A helical minibinder against a Microbulbifer DUF3301 protein

The surface this binder covered on its target, a DUF3301 domain-containing protein from Microbulbifer, had two parts: a largely hydrophobic helix near the N-terminus, and a patch of strands and loop where a methionine lay among acidic residues.

Target sequence: MYYSLGDLIWIFLLALPAWYFWAGMAAKDRVRKIVKDHCMKTGVQLLDDTVMLDRTRIKRDRHGQLRIQRRYEFEFTSTGERRYEGFAVLHGQRITQIQLSPFHLD

Starting binder, 87 residues: SMEKIYERMMREMKEIVAAKGGEEAERVEKRADKIMESIYLFFKEMEREVEEKGLSRKIRRRAKRDLEENMELFLTFFLLAVRIQLA

The predicted pose of the binder on its target:
């Protein structure tokens, strides 16, 4: 065995944040697709690469179970002149809310 | 800033090595220095890419903050590994 125990420790401890980072990117990509579809149905355009995680919270549901709540913020445009903000809320892996701020169709 | 976080974490690595001392600690320090620099350069390149995109100021600031937090997470876990190896 050429590698020392220290090498294995370094690899394992760096793998944890790498997995977390990759999982966060995958979640962001999934949210982006859903938000983009919703924006298209509403008649606005999602500004690509603007979906960002805004906050993570742990909240109890009605049955007392703890769930991770994530809120994503994004920007969209209706006519290309102005950027408007919206947000999407996830409880666990499910999107439970998508909200667009008031916007103009001129 | 990302550079300040990296410098602080590098100072922490140097303190861990200094507290242990010895030949093994010096070998770990040389390896750790290279690994921490690689992590920093990876996140610094991602930060540069965020700057080059046509993002609003608000979104750009949040993206940079997220990169800084992720780099700090990587460095924190790495320093834990250094502490364990030198324990």
């Amino acid at each position: 065995m050429y590698y020392s125990l220290g090498d294995l420790i370094w690899i394992f401890l760096l793998a944890l944040p790498a997995w977390y980072f990759w999982a966060g990117m995958a979640a962001k990509d999934r949210v982006r697709k859903i938000v983009k579809d919703h924006c298209m149905k509403t008649g606005v355009q999602l500004l690509d690469d603007t979906v960002m995680l805004d906050r993570t919270r742990i909240k109890r549901d009605r049955h007392g179970q703890l769930r991770i709540q994530r809120r994503y913020e994004f920007e969209f445009t209706s006519t290309g002149e102005r950027r408007y903000e919206g947000f999407a809320v996830l409880h666990g892996q499910r999107i439970t809310q998508i909200q667009l701020s008031p916007f103009h169709l001129d | 800033s990302m550079e300040k976080i990296y410098e602080r974490m590098m100072r922490e690595m140097k303190e861990i090595v200094a507290a242990k001392g010895g030949e093994e600690a010096e070998r770990v320090e040389k390896r750790a220095d290279k690994i921490m620099e690689s992590i920093y350069l990876f996140f610094k390149e991602m930060e540069r890419e965020v700057e080059e995109k046509g993002l609003s100021r608000k979104i750009r600031r949040r993206a940079k903050r997220d990169l800084e937090e992720n780099m700090e997470l990587f460095l924190t876990f790495f320093l834990l590994a250094v502490r364990i190896q030198l324990a």

The binder's third helix spanned both parts, helped by its second helix and the loop between them. Every structure and every effect on binding here was computed, not measured. Each step made one change to the parent, the best design up to that point.

The first change was I59M, early in the third helix, where isoleucine rested against target T50, M52 and E75. Predicted affinity stayed about level, and the parent was kept. Methionine also reached target E73 and F74, but binder K58 lost its salt bridge to target E85, so gains and losses may have cancelled.

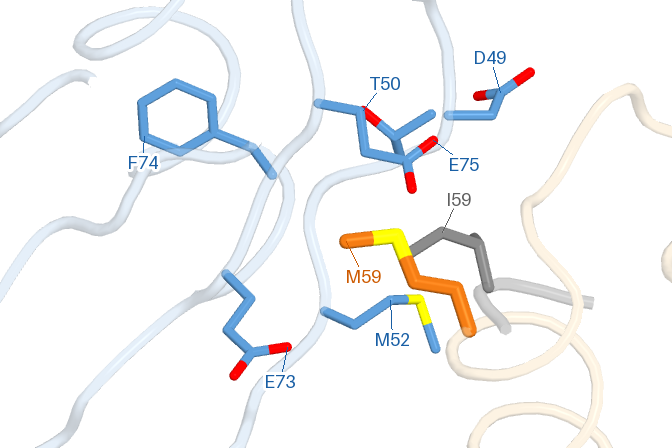
Binder change I59M, with the old side chain gray, the new one orange, and target residues including T50, M52 and E75 blue. In every panel, a dashed line is a polar contact in that particular model; the discussion ignores those that don't recur across predictions.

L55F replaced the loop leucine that touched target D49. The variant came out behind in the prediction. It could not be placed reliably on the target, perhaps because the loop had little room for a rigid ring.

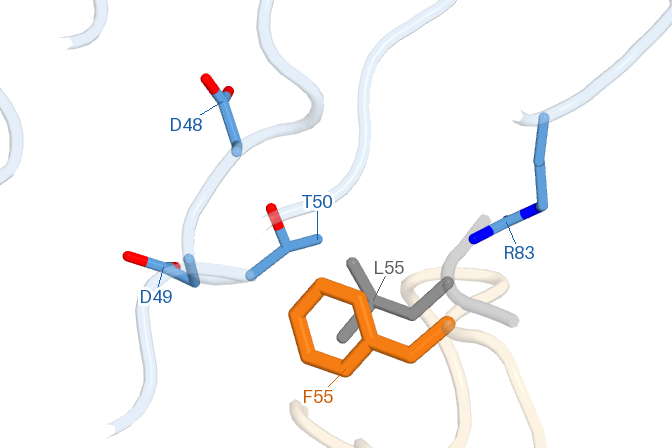
L55F beside target D48, D49, T50 and R83.

F74Y added a hydroxyl to a third-helix ring that lay over target P17, A18 and F21. Predicted affinity fell, and the binding mode became uncertain. Those nonpolar side chains probably offered the hydroxyl no partner to repay the cost of burying it.

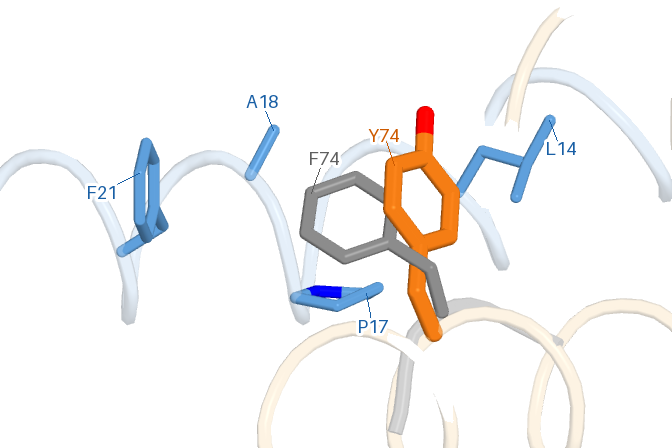
F74Y, overlaid on the parent's pose, with target L14, P17, A18 and F21.

F74S exchanged the same ring for a small polar side chain. This too was predicted to impair binding and gave no dependable complex. Together, the two variants suggested that the site needed both bulk and a nonpolar tip.

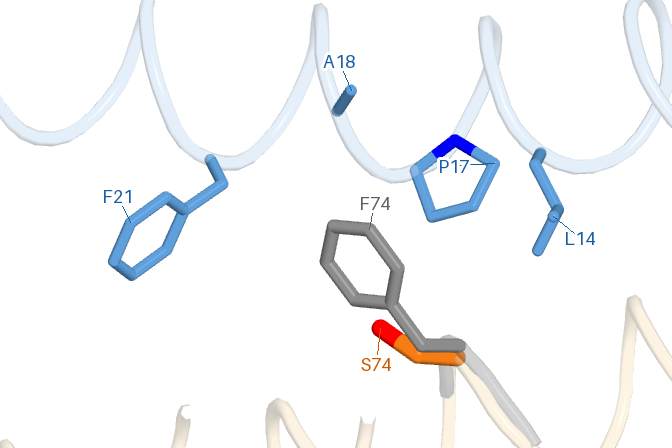
F74S, superimposed on the parent's pose, near target L14, P17, A18 and F21.

In the second helix, R31G removed an arginine that paired with target D7 and leaned on target W10. Predicted affinity dropped, with no clear placement of the binder. Glycine can supply neither interaction and tends to destabilize helices, and either effect could have contributed.

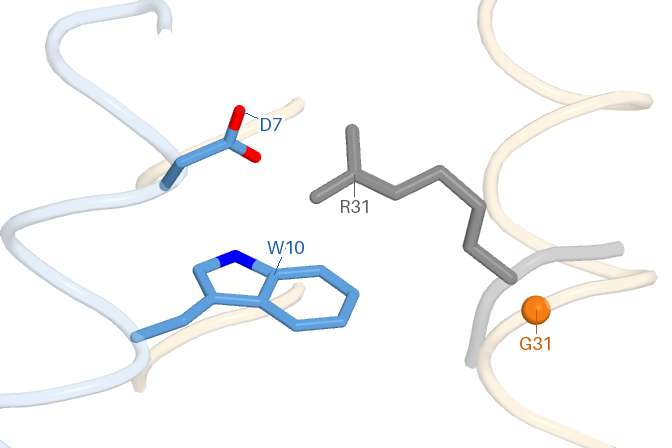
R31G opposite target D7 and W10.

R62H altered the third-helix arginine that formed salt bridges with target D54 and E73. The prediction hardly moved, and the parent stood. Histidine hydrogen-bonded to D54, while binder K53 lost its salt bridge to target D49. Apparently these charge pairs were dispensable.

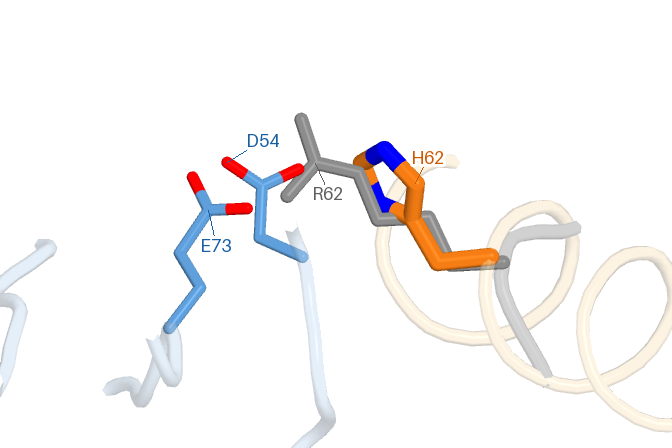
R62H with target D54 and E73.

L73W enlarged a third-helix leucine that sat against target P17 and Y20. It came out behind in the prediction, and its position on the target was unresolved. The indole may have been too large to fit beside those two rings.

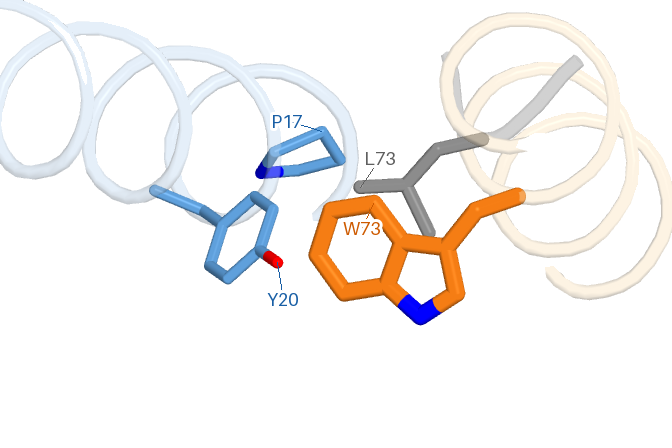
L73W next to target P17 and Y20.

D66E lengthened a third-helix aspartate that only grazed target M52 and L53. Predicted binding was essentially unchanged, so aspartate stayed. Glutamate made the same glancing contact, consistent with a peripheral position.

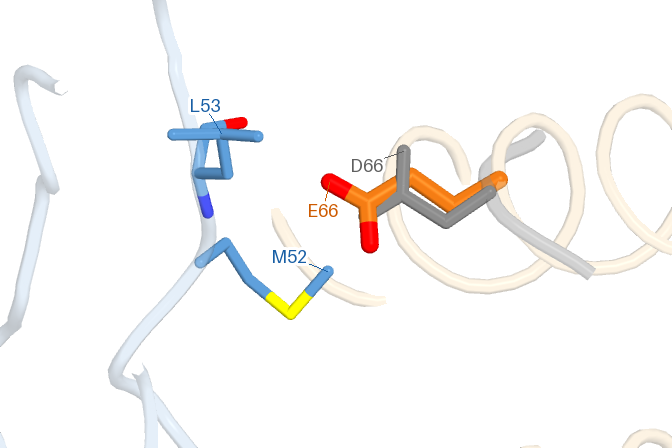
D66E near target M52 and L53.

Near the end of the third helix, A81D replaced an alanine nestled among target I9, W10 and L13. The change was predicted to impair binding, and no trustworthy arrangement emerged. A carboxylate there would probably be crowded and stripped of water, with no countercharge to compensate.

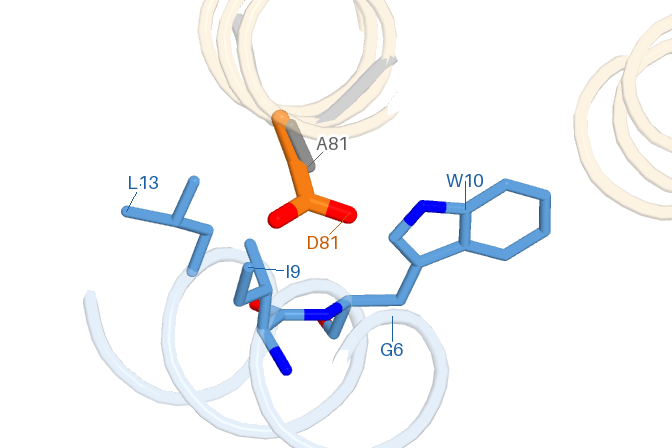
A81D, laid onto the parent's pose, among target G6, I9, W10 and L13.

N70A trimmed an asparagine in the middle of that helix, where it met target F21. Predicted affinity fell, leaving the docking uncertain. Alanine generally suits a helix, so lost contact between the amide and the ring seemed the likelier cause.

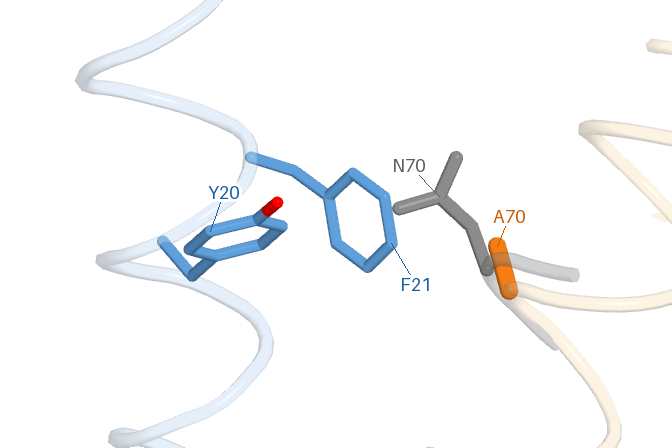
N70A beside target Y20 and F21.

L73A shortened the leucine that contacted target P17 and Y20. It trailed the parent in the prediction and had no well-defined binding mode. Alanine presumably left a gap where tryptophan had been too bulky, pointing to a preference for intermediate size.

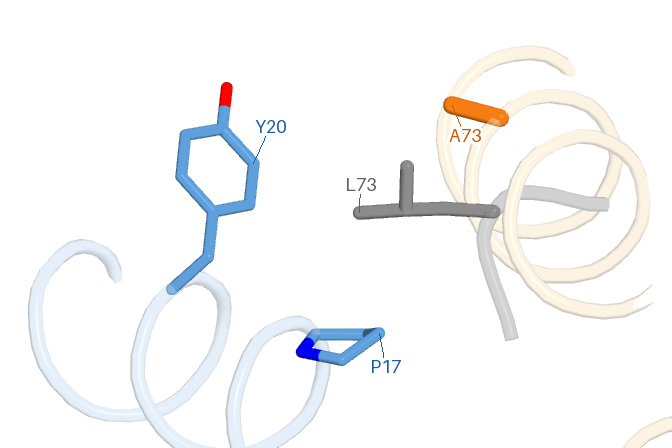
L73A facing target P17 and Y20.

I59T put a smaller, more polar branched residue in place of the isoleucine touching target T50, M52 and E75. Predicted affinity declined, and the complex could not be modelled with confidence. Branching alone seemed insufficient without the nonpolar surface that covered M52.

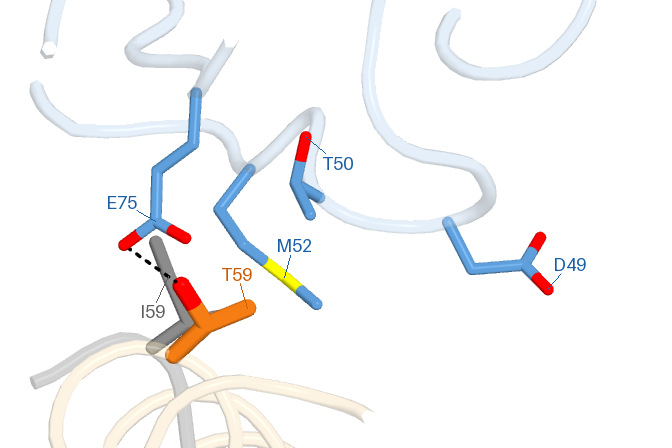
I59T with target D49, T50, M52 and E75.

I59N swapped that same isoleucine for an amide of similar size. It was also predicted to impair binding, again without a reliable placement. As methionine had been tolerated, the position appeared to need hydrophobic character more than a particular shape.

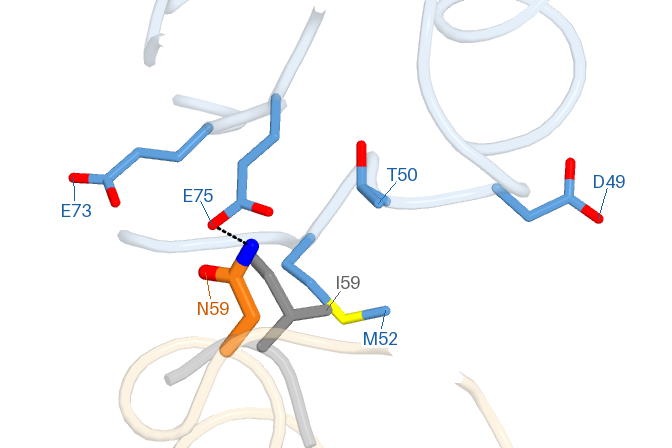
I59N with target D49, T50, M52, E73 and E75.

F78Y added a hydroxyl to the third-helix phenylalanine lying against target W10 and L14. Predicted affinity rose sharply, and this variant became the parent. Tyrosine kept both contacts while its surroundings shifted. Binder R27 gained a salt bridge to target D7, binder Q85 moved its hydrogen bond from W10 to D7, and binder I39 met L14, while binder V28 and Q85 lost contact with W10. The hydroxyl may have favored a slightly different seating on the target helix, though the ring's own contacts did not explain so large a gain.

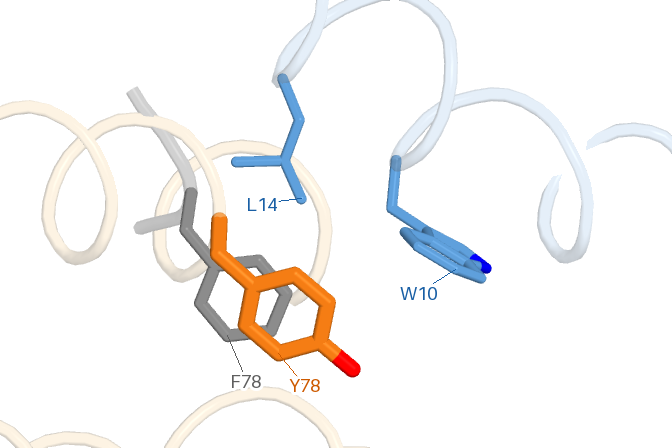
F78Y against target W10 and L14.

R62L replaced an arginine that, in this parent, lay against target M52 without its earlier salt bridges. The change was predicted to improve binding and was carried forward with Y78. Leucine contacted target M52, D54 and E73, and binder R65 now engaged D54 through a salt bridge and a backbone hydrogen bond, although binder I39 left target L14. Leucine probably covered the nonpolar part of the strands better, leaving R65 to answer the charge.

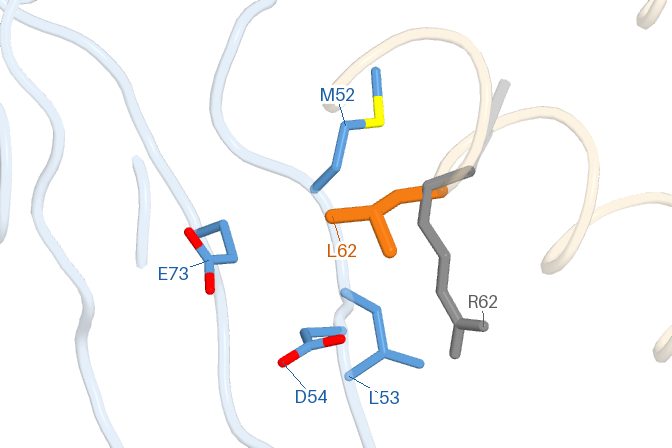
R62L over target M52, L53, D54 and E73.

L73R introduced a charge at the leucine that bridged target P17 and Y20. It came out behind in the prediction, so leucine was retained. Arginine held on to Y20 but lost P17, and farther away binder I59 lost target M52 and binder L62 lost target E73. As with tryptophan and alanine, the likely problem was a poor match to a compact nonpolar site.

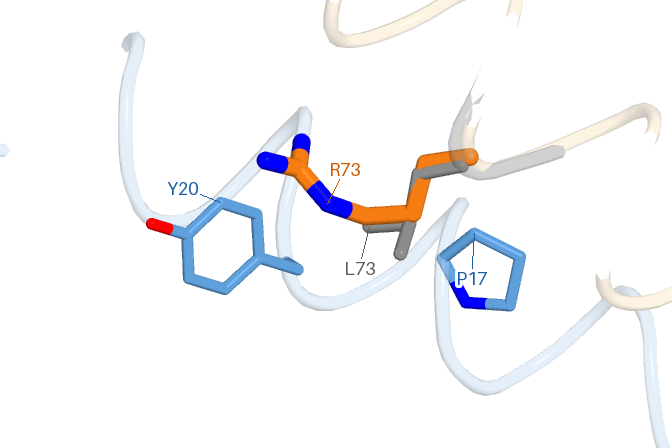
L73R alongside target P17 and Y20.

A19E changed a first-helix alanine that had no persistent contact with the target. Predicted affinity was about the same, and the change was not kept. Glutamate found no steady partner either, as expected for a position away from the interface.

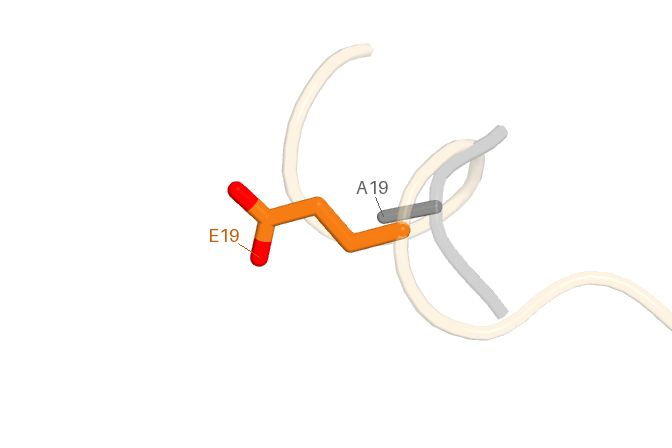
A19E on the binder, with no target residue near enough to draw.

I59M was then made in the parent carrying Y78 and L62, where isoleucine still touched target T50, M52 and E75. This time it came out ahead in the prediction and was kept. Methionine gave up T50 but contacted target M52, E73, F74 and E75, and binder L55 closed onto M52. Unlike in the first step, binder K58 lost no salt bridge. Neighboring L62 may have helped methionine complete a hydrophobic cluster, although its influence was not separated from that of Y78.

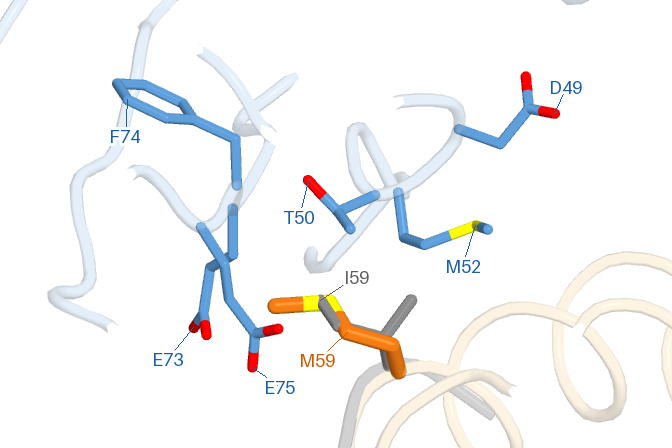
I59M in the R62L/F78Y parent, with target T50, M52, E73, F74 and E75.

The best design of the series was I59M/R62L/F78Y, which had a confidently modelled interface and ranked far ahead of the start in predicted binding.

Final binder: SMEKIYERMMREMKEIVAAKGGEEAERVEKRADKIMESIYLFFKEMEREVEEKGLSRKMRRLAKRDLEENMELFLTFYLLAVRIQLA

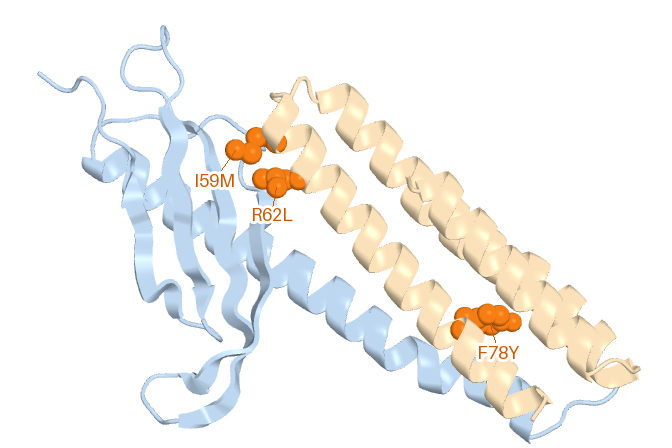
The final complex, with the target pale blue, the binder pale orange, and side chains that differ from the start as orange spheres.

Along the target helix, the predictions favored a closely fitted, mostly nonpolar binder face: A81 against target I9 and W10, F74 over target P17, A18 and F21, medium-sized L73 by target P17 and Y20, and N70 beside target F21. Tyrosine was strongly preferred to phenylalanine at binder position 78, though the same hydroxyl was disfavored at 74. Target D7 was met by binder R27, R31 and Q85, of which only R31 was tested.

On the strands, the predictions favored hydrophobic cover for target M52 from binder L55, M59 and L62, with methionine preferred only once the other two changes were present. Binder K58 and R65 paired with the surrounding acids, while the changes at 19 and 66 made little difference. The binder changes to avoid, by these predictions, were small polar residues at 59 or 74, an acid at 81, phenylalanine at 55, glycine at 31, alanine at 70, and a much larger, much smaller or positively charged side chain at 73.